# A nanobody against a tail assembly chaperone

The nanobody covered a largely helical face of its target, a tail assembly chaperone from metagenomes, and reached onto nearby strands and loops. Every structure here was computed, and every effect was judged from how a modelled interface scored, so nothing was measured.

Target sequence, possibly a single domain: MRKIKIEKWKSKVPKYDEGKIVGTEDKDEDLLIAFNVLIANKKPEEMPRGLDKFRTFGRLSKAFEKADETGFLELEEADYKFLKDSIEKDVPASWGMNANIMKAMEEFLDAKAEE

Starting nanobody: QVQLVESGGGLVQAGDSLRLSCAASGLTSSLKRRGWFRQAPGREREFVASILWKKGSTYGTDSVKGRFAISRDNAKNTMYLQMNSLKPEDTAVYYCAADRFIFLIEAGLYWGQGTQVTVSS

Structure prediction before any mutation:
């Protein structure tokens, strides 16, 4: 079991009303969003197969929903390894220039197994 | 059963704005995440943006961040993609998708038929 603190950071984005820019607003971002982007872009061959796909994403869905409430992502070892592998293989090059995402990914990779 | 129908595509000039709609019908109460994908000719389909339906929280891929905004109207069971500062590289067929998980897995379980967006320079 690994426990990762999920810290939010702010990005400024345009605020729109009826298609027109009316100002800016802050948008919360975090590691959970980063993982959602990685998962949405996975090819079928990069996914767990068959029933394991639904079991894995059932567990991840519960863990992510809980982390949104508690601020901590709690993962069984197999699920941590799946997400770690995604970071190690699939991170877009543009993320290397984003200090907040990089810090969050490094903290994820440094998480210790709890005894 | 779920049905998703896109609308709002068309031909526009670089720098223009366009708003896509995705109306959902059927057994939609189980859908947790909805989003948009796009596919340009000769390229693989790519994720654009998604929304967690009940919370309303959103995110989009880096290439559209700050230019595209996803939103919802729960009463109309409709999701929107507001596309601003359009570029020729945004030319694609845009698909809405929905999933019973909080992820869009393999581009979701349900898909619309797609709507063409063409941006000329």
């Amino acid at each position: 079991m690994r426990k990762i603190k999920i810290e939010k950071w702010k990005s400024k984005v345009p605020k729109y009303d009826e298609g027109k820019i009316v100002g800016t607003e802050d948008k919360d971002e975090d590691l959970l969003i980063a993982f959602n982007v990685l998962i949405a872009n996975k090819k079928p061959e990069e996914m767990p197969r068959g029933l394991d796909k639904f079991r894995t994403f059932g567990r991840l869905s519960k863990a992510f929903e809980k982390a949104d409430e508690t601020g901590f992502l709690e993962l069984e070892e197999a699920d941590y390894k799946f997400l770690k592998d995604s970071i190690e293989k699939d991170v877009p090059a543009s993320w290397g220039m984003n200090a907040n995402i990089m810090k969050a990914m490094e903290e994820f990779l440094d998480a210790k197994a709890e005894e | 059963q779920v049905q998703l129908v896109e609308s709002g595509g068309g031909l526009v000039q670089a720098g223009d704005s366009l708003r896509l709609s995705c109306a959902a019908s059927g057994l939609t109460s189980s859908l947790k995440r909805r989003g948009w994908f796009r596919q340009a000719p000769g390229r693989e389909r790519e994720f654009v943006a998604s929304i967690l339906w009940k919370k309303g929280s959103t995110y989009g891929t880096d290439s559209v961040k700050g230019r595209f905004a996803i939103s919802r109207d729960n009463a109309k069971n409709t999701m929107y993609l507001q596309m601003n500062s359009l570029k020729p590289e945004d030319t694609a067929v845009y698909y809405c998708a929905a999933d019973r998980f909080i992820f869009l897995i393999e581009a979701g379980l349900y898909w619309g038929q797609g709507t063409q967006v063409t941006v000329s320079s």

Residues are numbered sequentially along each chain, without an antibody numbering scheme. The binder's CDR3 lay on a hydrophobic patch formed by the target's I39, F54, F57, L60 and F64, with K53, E65 and D68 around its rim. CDR2 met the target's K27, I33, N36 and V37, while CDR1 and the framework added further contacts. Each candidate was made from the best design so far and compared with it.

## CDR3 and the helical face

The first candidate, I102→R/F103→L, was expected to be a weaker binder. In CDR3, F103 had lain against the target's N36, I39, F57, L60, S61 and F64, whereas leucine reached only I39, L60 and F64. Arginine kept isoleucine's packing on the target's F64 and E65 and added a salt bridge to D68, which apparently did not make up for the smaller neighbour.

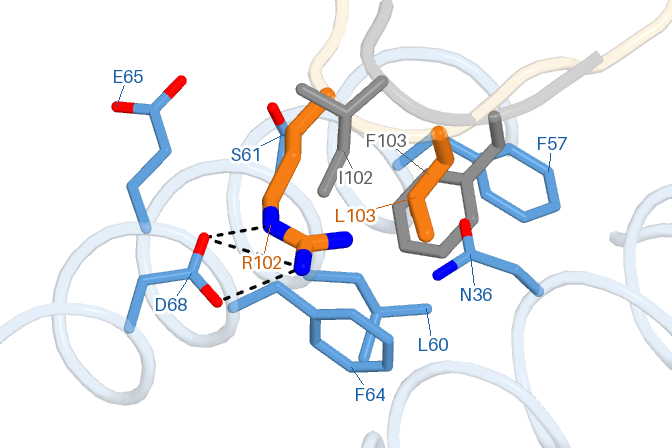
I102→R/F103→L near the target's F57, F64 and D68, with old side chains gray, new ones orange and target residues blue. Only one of the repeated predictions is pictured each time, with dashes for its possible hydrogen bonds; some don't hold up in repeat predictions, and the text doesn't count them.

F101→L/L104→M left predicted affinity about where it was. Binder position 101 traded the target's F54 for S61 while staying on F57, and position 104 only grazed the target with either side chain. Leucine seemed an adequate hydrophobic substitute at 101, but the starting design was kept.

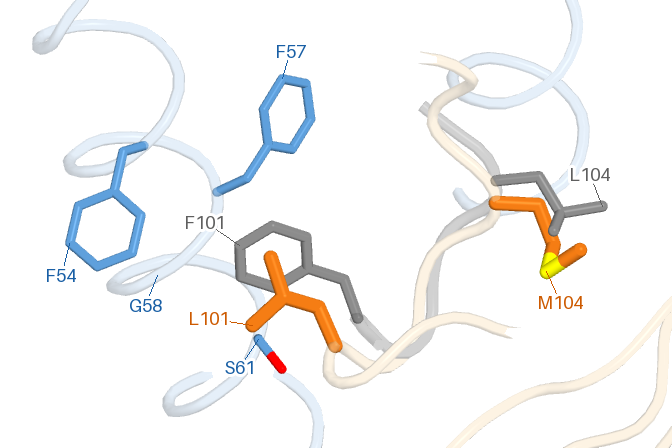
F101→L/L104→M with the target's F54, F57, G58 and S61.

With K32→H/F103→I, predicted affinity fell sharply. The binder's K32, in CDR1, had formed a salt bridge with the target's E65, which a mostly neutral histidine would hardly sustain, and isoleucine lacks F103's broad ring. The complex could not be modelled confidently, so the new contacts were unknown.

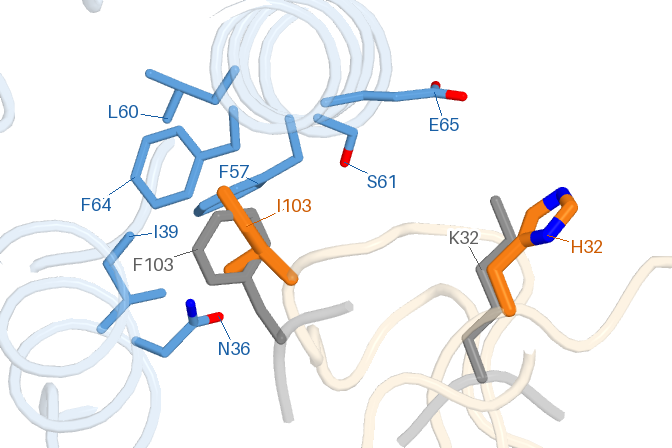
K32→H/F103→I with the target's F57, F64 and E65.

I102→R/F103→L/I105→T brought a predicted loss. Arginine again paired with the target's D68, and leucine again missed F57 and S61. The binder's I105 had touched the target's M47, K53 and F57, but the smaller threonine retained only F57, further thinning the hydrophobic cover.

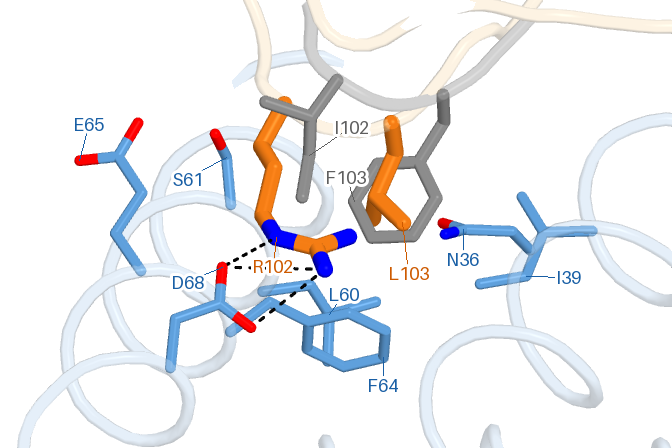
I102→R/F103→L from this candidate, with the target's L60, F64 and D68.

For I102→L alone, the predicted effect was neutral. Leucine rested on the target's S61, F64 and E65 as isoleucine had, and its backbone hydrogen-bonded to S61. The site evidently accepted either branching pattern, and the mutation was not adopted.

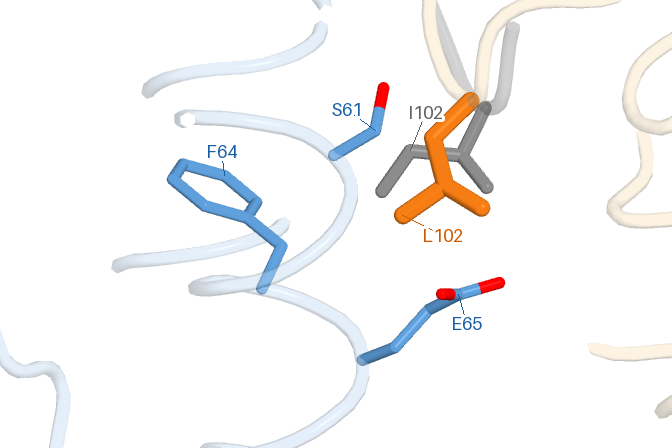
I102→L with the target's S61, F64 and E65.

F101→A/I102→N/E106→L produced a large predicted loss, with no reliable binding geometry. The mutations removed the binder's ring from the target's F54 and F57, placed an amide beside F64, and gave up the charge that had paired with K53. Their shares of the loss could not be separated.

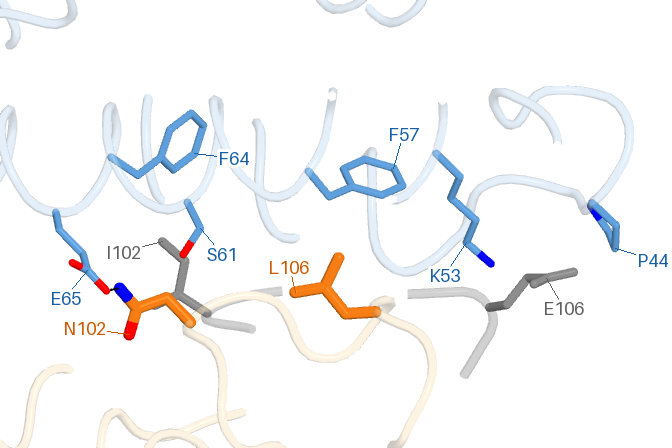
I102→N/E106→L with the target's P44, K53, S61 and F64.

T58→V/F101→V/F103→R was expected to be a much weaker binder. Valine lacked the hydroxyl of T58, a CDR2 residue hydrogen-bonded to the target's K27, and offered less surface than F101. Arginine at 103 would bring a charge into the hydrophobic patch, a plausible penalty, though no dependable model emerged to show it.

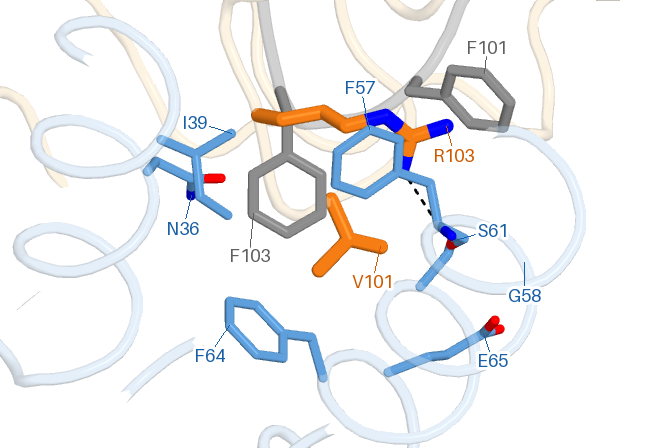
F101→V/F103→R with the target's I39, F57 and F64.

The predicted effect of I102→P/F103→M was strongly negative, and the binder's placement became uncertain. Proline constrains the backbone and may have distorted the loop where I102 had met the target's S61, F64 and E65. Methionine was hydrophobic but lacked the flat, rigid face of F103.

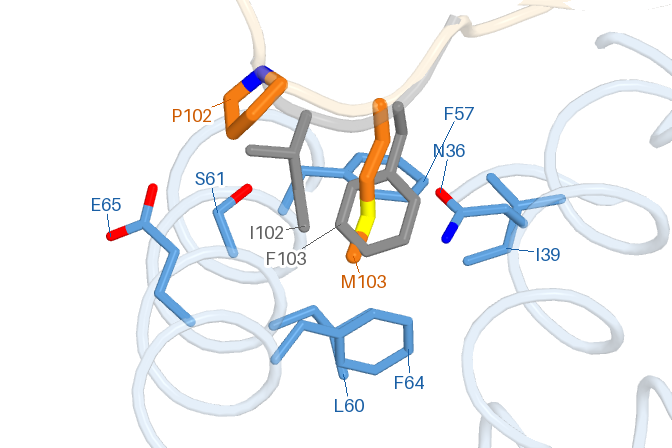
I102→P/F103→M with the target's F57, S61, F64 and E65.

Predicted affinity dropped steeply for T58→Q/F101→Y/F103→Y. Glutamine lengthened the side chain facing the target's K27, and each tyrosine added a hydroxyl to a ring that had lain on the hydrophobic patch. Buried hydroxyls are costly without partners, but with no trustworthy structure that explanation stayed tentative.

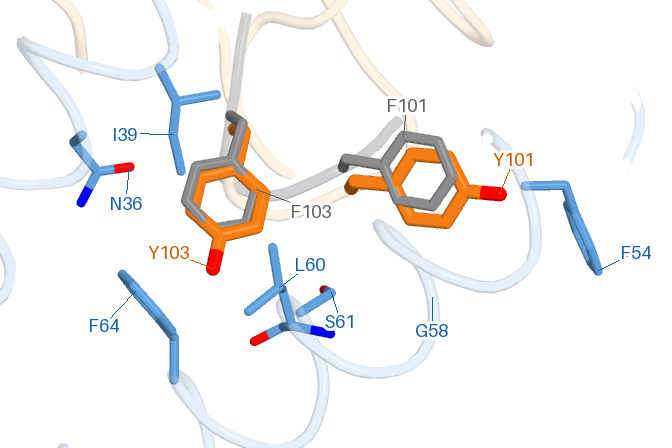
F101→Y/F103→Y with the target's I39, F54, L60 and F64.

## CDR2, CDR1 and the flanks of CDR3

Y59→F/I102→L made no clear difference to predicted affinity and was set aside. In CDR2, phenylalanine preserved tyrosine's packing on the target's I33, N36 and V37 but lost the hydrogen bond to N36. Leucine at 102 stayed on S61 and E65. As I102→L had been neutral alone, the hydroxyl at 59 appeared dispensable.

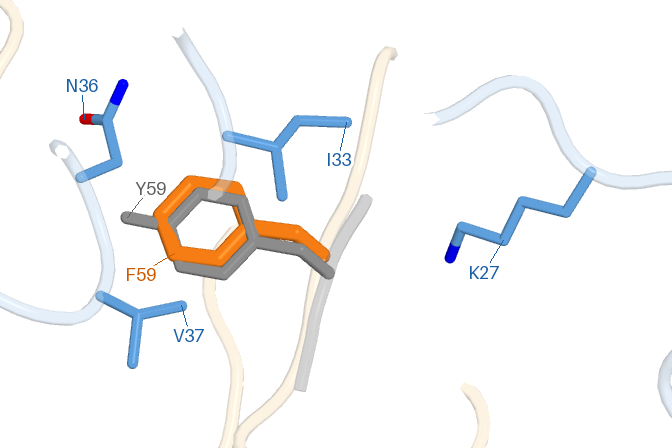
Y59→F with the target's I33, N36 and V37.

A large predicted loss followed R33→K/I105→E. The binder's R33, in CDR1, had only brushed the target's N36, and lysine conserved its charge. Glutamate was the more drastic change, putting a carboxylate where isoleucine had met the target's M47, K53 and F57. The model gave no convincing arrangement in which to check this suspicion.

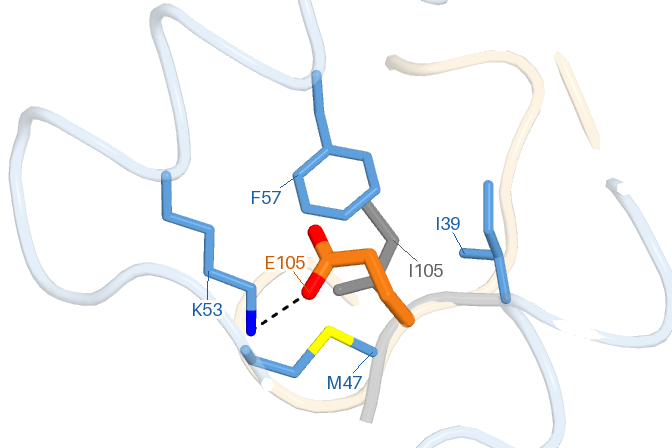
I105→E with the target's I39, M47, K53 and F57.

T58→E/A107→G was expected to be a much stronger binder, and it became the best design so far. Glutamate replaced threonine's hydrogen bonds to the target's K27 with a salt bridge, matching that lysine's charge. In CDR3, A107 had made no stable contact, and glycine just skimmed the target's K53. The salt bridge was the visible explanation, but glycine may also have let the loop settle differently, and neither mutation was tested alone.

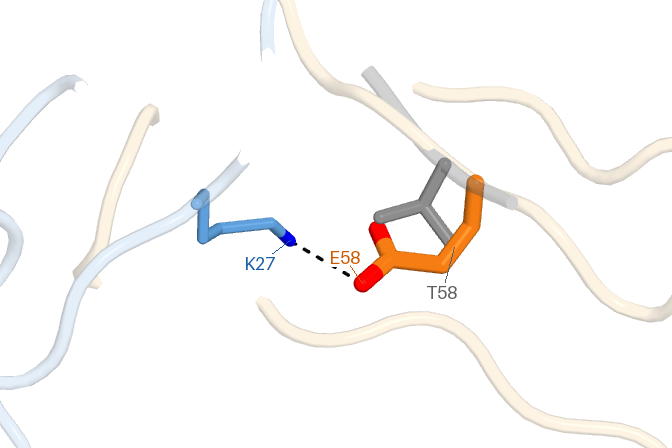
T58→E with the target's K27.

On this new background, R33→Y/F101→S lowered predicted affinity greatly. Tyrosine packed against the target's N36, which arginine had scarcely reached. Serine hydrogen-bonded to the target's S61 but gave up F101's packing on F54, F57 and G58. A small polar group was probably poor compensation for uncovering those aromatic residues.

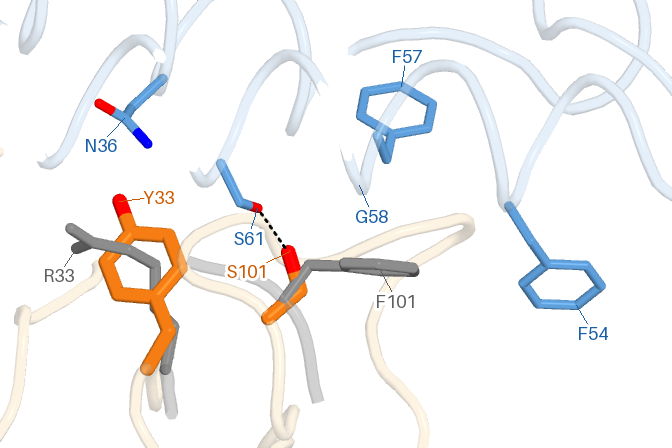
R33→Y/F101→S with the target's N36, F54, F57 and S61.

For F103→S/I105→E, the predicted effect was again strongly negative, and no secure placement was found. Both original side chains had rested on the target's F57, with F103 also covering I39, L60 and F64, and I105 covering M47. A small hydroxyl and a carboxylate seemed ill suited to that oily surface.

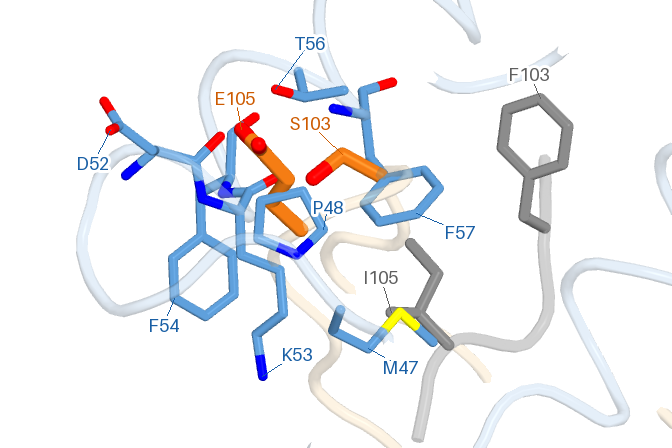
F103→S/I105→E laid onto the earlier design's pose, with the target's M47, K53, F54 and F57.

Predicted affinity rose with E106→Q, which was carried forward. This CDR3 glutamate had packed on the target's P44 and made a backbone hydrogen bond with K53. Glutamine stayed on P44 and hydrogen-bonded to the backbone of the target's A40 and K42. An amide can donate to backbone carbonyls where a carboxylate cannot, which likely explained the gain, even though the binder's K32 lost its salt bridge to E65.

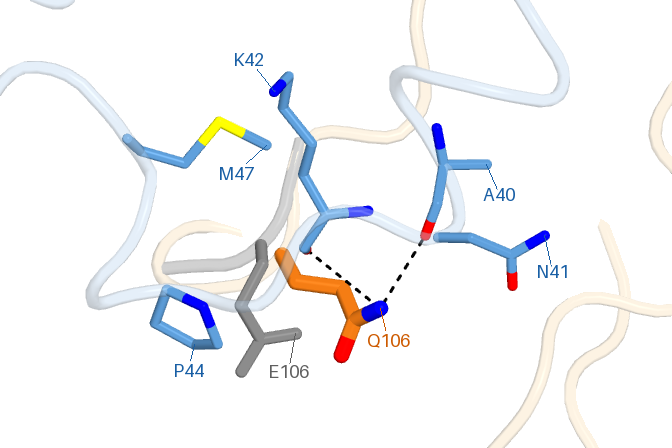
E106→Q with the target's A40, K42 and P44.

## The middle of CDR3 and its neighbours

I102→T/F103→I was expected to be a weaker binder than the Q106 design. Threonine hydrogen-bonded to the target's E65 but no longer packed on F64. Isoleucine at 103 held the target's I39, L60, S61 and F64 while losing N36 and F57. The new polar contacts seemingly did not repay the lost packing.

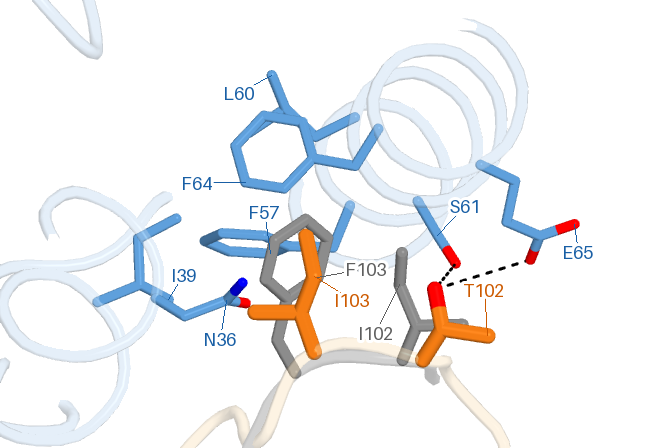
I102→T/F103→I with the target's N36, F57, F64 and E65.

F103→L on its own gave a predicted loss. Leucine retained the target's I39, L60 and F64 but fell short of N36, F57 and S61. This candidate isolated position 103 and suggested that hydrophobicity was insufficient there without the breadth of the ring.

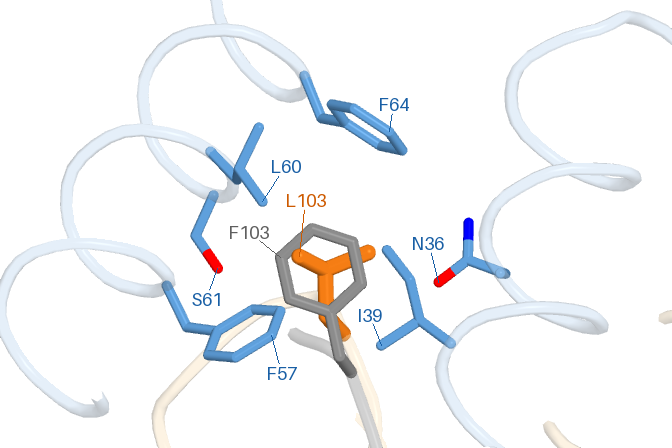
F103→L with the target's N36, I39, F57, L60, S61 and F64.

With F103→Y/I105→M/G107→P, predicted affinity fell. Tyrosine hydrogen-bonded to the backbone of the target's F57 but lost phenylalanine's contacts with N36 and F64. Methionine added the target's K53 to isoleucine's M47 and F57, and proline engaged P44 and K53, which glycine had only grazed. A shifted ring or a stiffer loop may have outweighed these additions, but the contacts did not settle which.

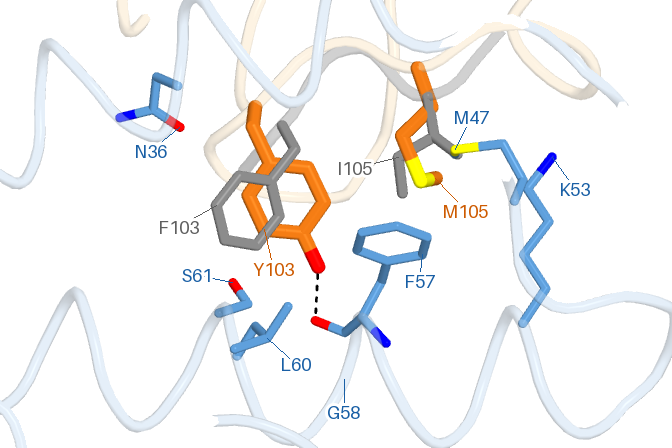
F103→Y/I105→M with the target's M47, K53, F57 and L60.

R33→A/I102→R/I105→T had a positive predicted effect and became the best design so far. Alanine gave up R33's faint contact with the target's N36, and threonine kept F57 but lost M47. Like isoleucine, R102 packed on the target's F64 and E65, but it also reached L32, hydrogen-bonded to N36 and formed a salt bridge with D68. The binder's K32 regained its salt bridge to E65.

Earlier candidates with R102 had all carried F103→L, a predicted loss by itself, which may have masked a benefit. Removing the binder's R33 may also have made room near the target's N36, though no mutation in this group was isolated.

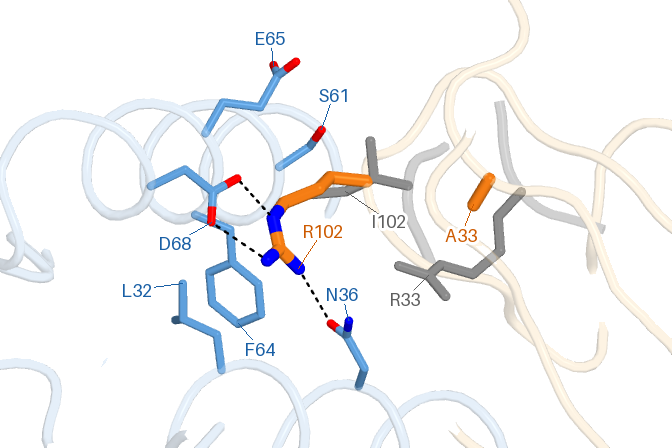
R33→A/I102→R with the target's L32, N36, F64, E65 and D68.

## The whole interface

The best design overall carried R33→A/T58→E/I102→R/I105→T/E106→Q/A107→G. Its interface was modelled with confidence, and it was expected to be a much stronger binder than the starting nanobody.

Final nanobody: QVQLVESGGGLVQAGDSLRLSCAASGLTSSLKARGWFRQAPGREREFVASILWKKGSEYGTDSVKGRFAISRDNAKNTMYLQMNSLKPEDTAVYYCAADRFRFLTQGGLYWGQGTQVTVSS

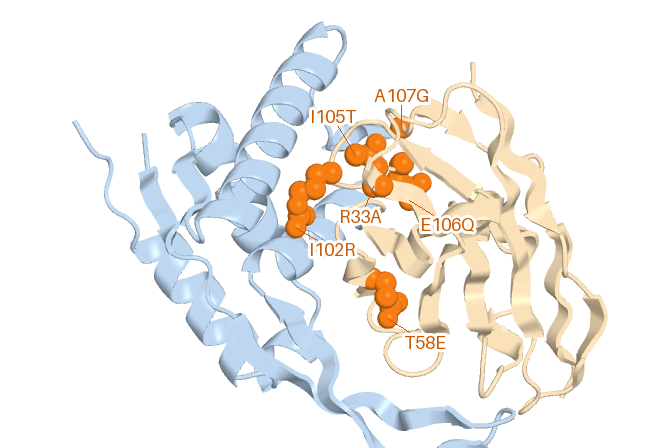
The final complex, with the target pale blue, the binder pale orange and side chains that differ from the start as orange spheres.

The predictions favored a hydrophobic centre with a well-matched polar rim. At the centre, binder position 103 needed phenylalanine against the target's I39, F57, L60, S61 and F64, since every candidate that replaced it was a predicted loss. Position 101 suited phenylalanine or leucine over the target's F57, and position 59 suited tyrosine or phenylalanine against I33, N36 and V37.

At the rim, the predictions favored glutamine at binder position 106 near the target's P44, although its hydrogen bonds to A40 and K42 did not persist in the final model. They also favored glutamate at 58 opposite the target's K27, introduced with glycine at 107, and arginine at 102 opposite D68, introduced with alanine at 33 and threonine at 105. The changes to avoid were any replacement of F103 and, less certainly because they always came with other mutations, small residues or tyrosine at 101, proline at 102 and glutamate at 105.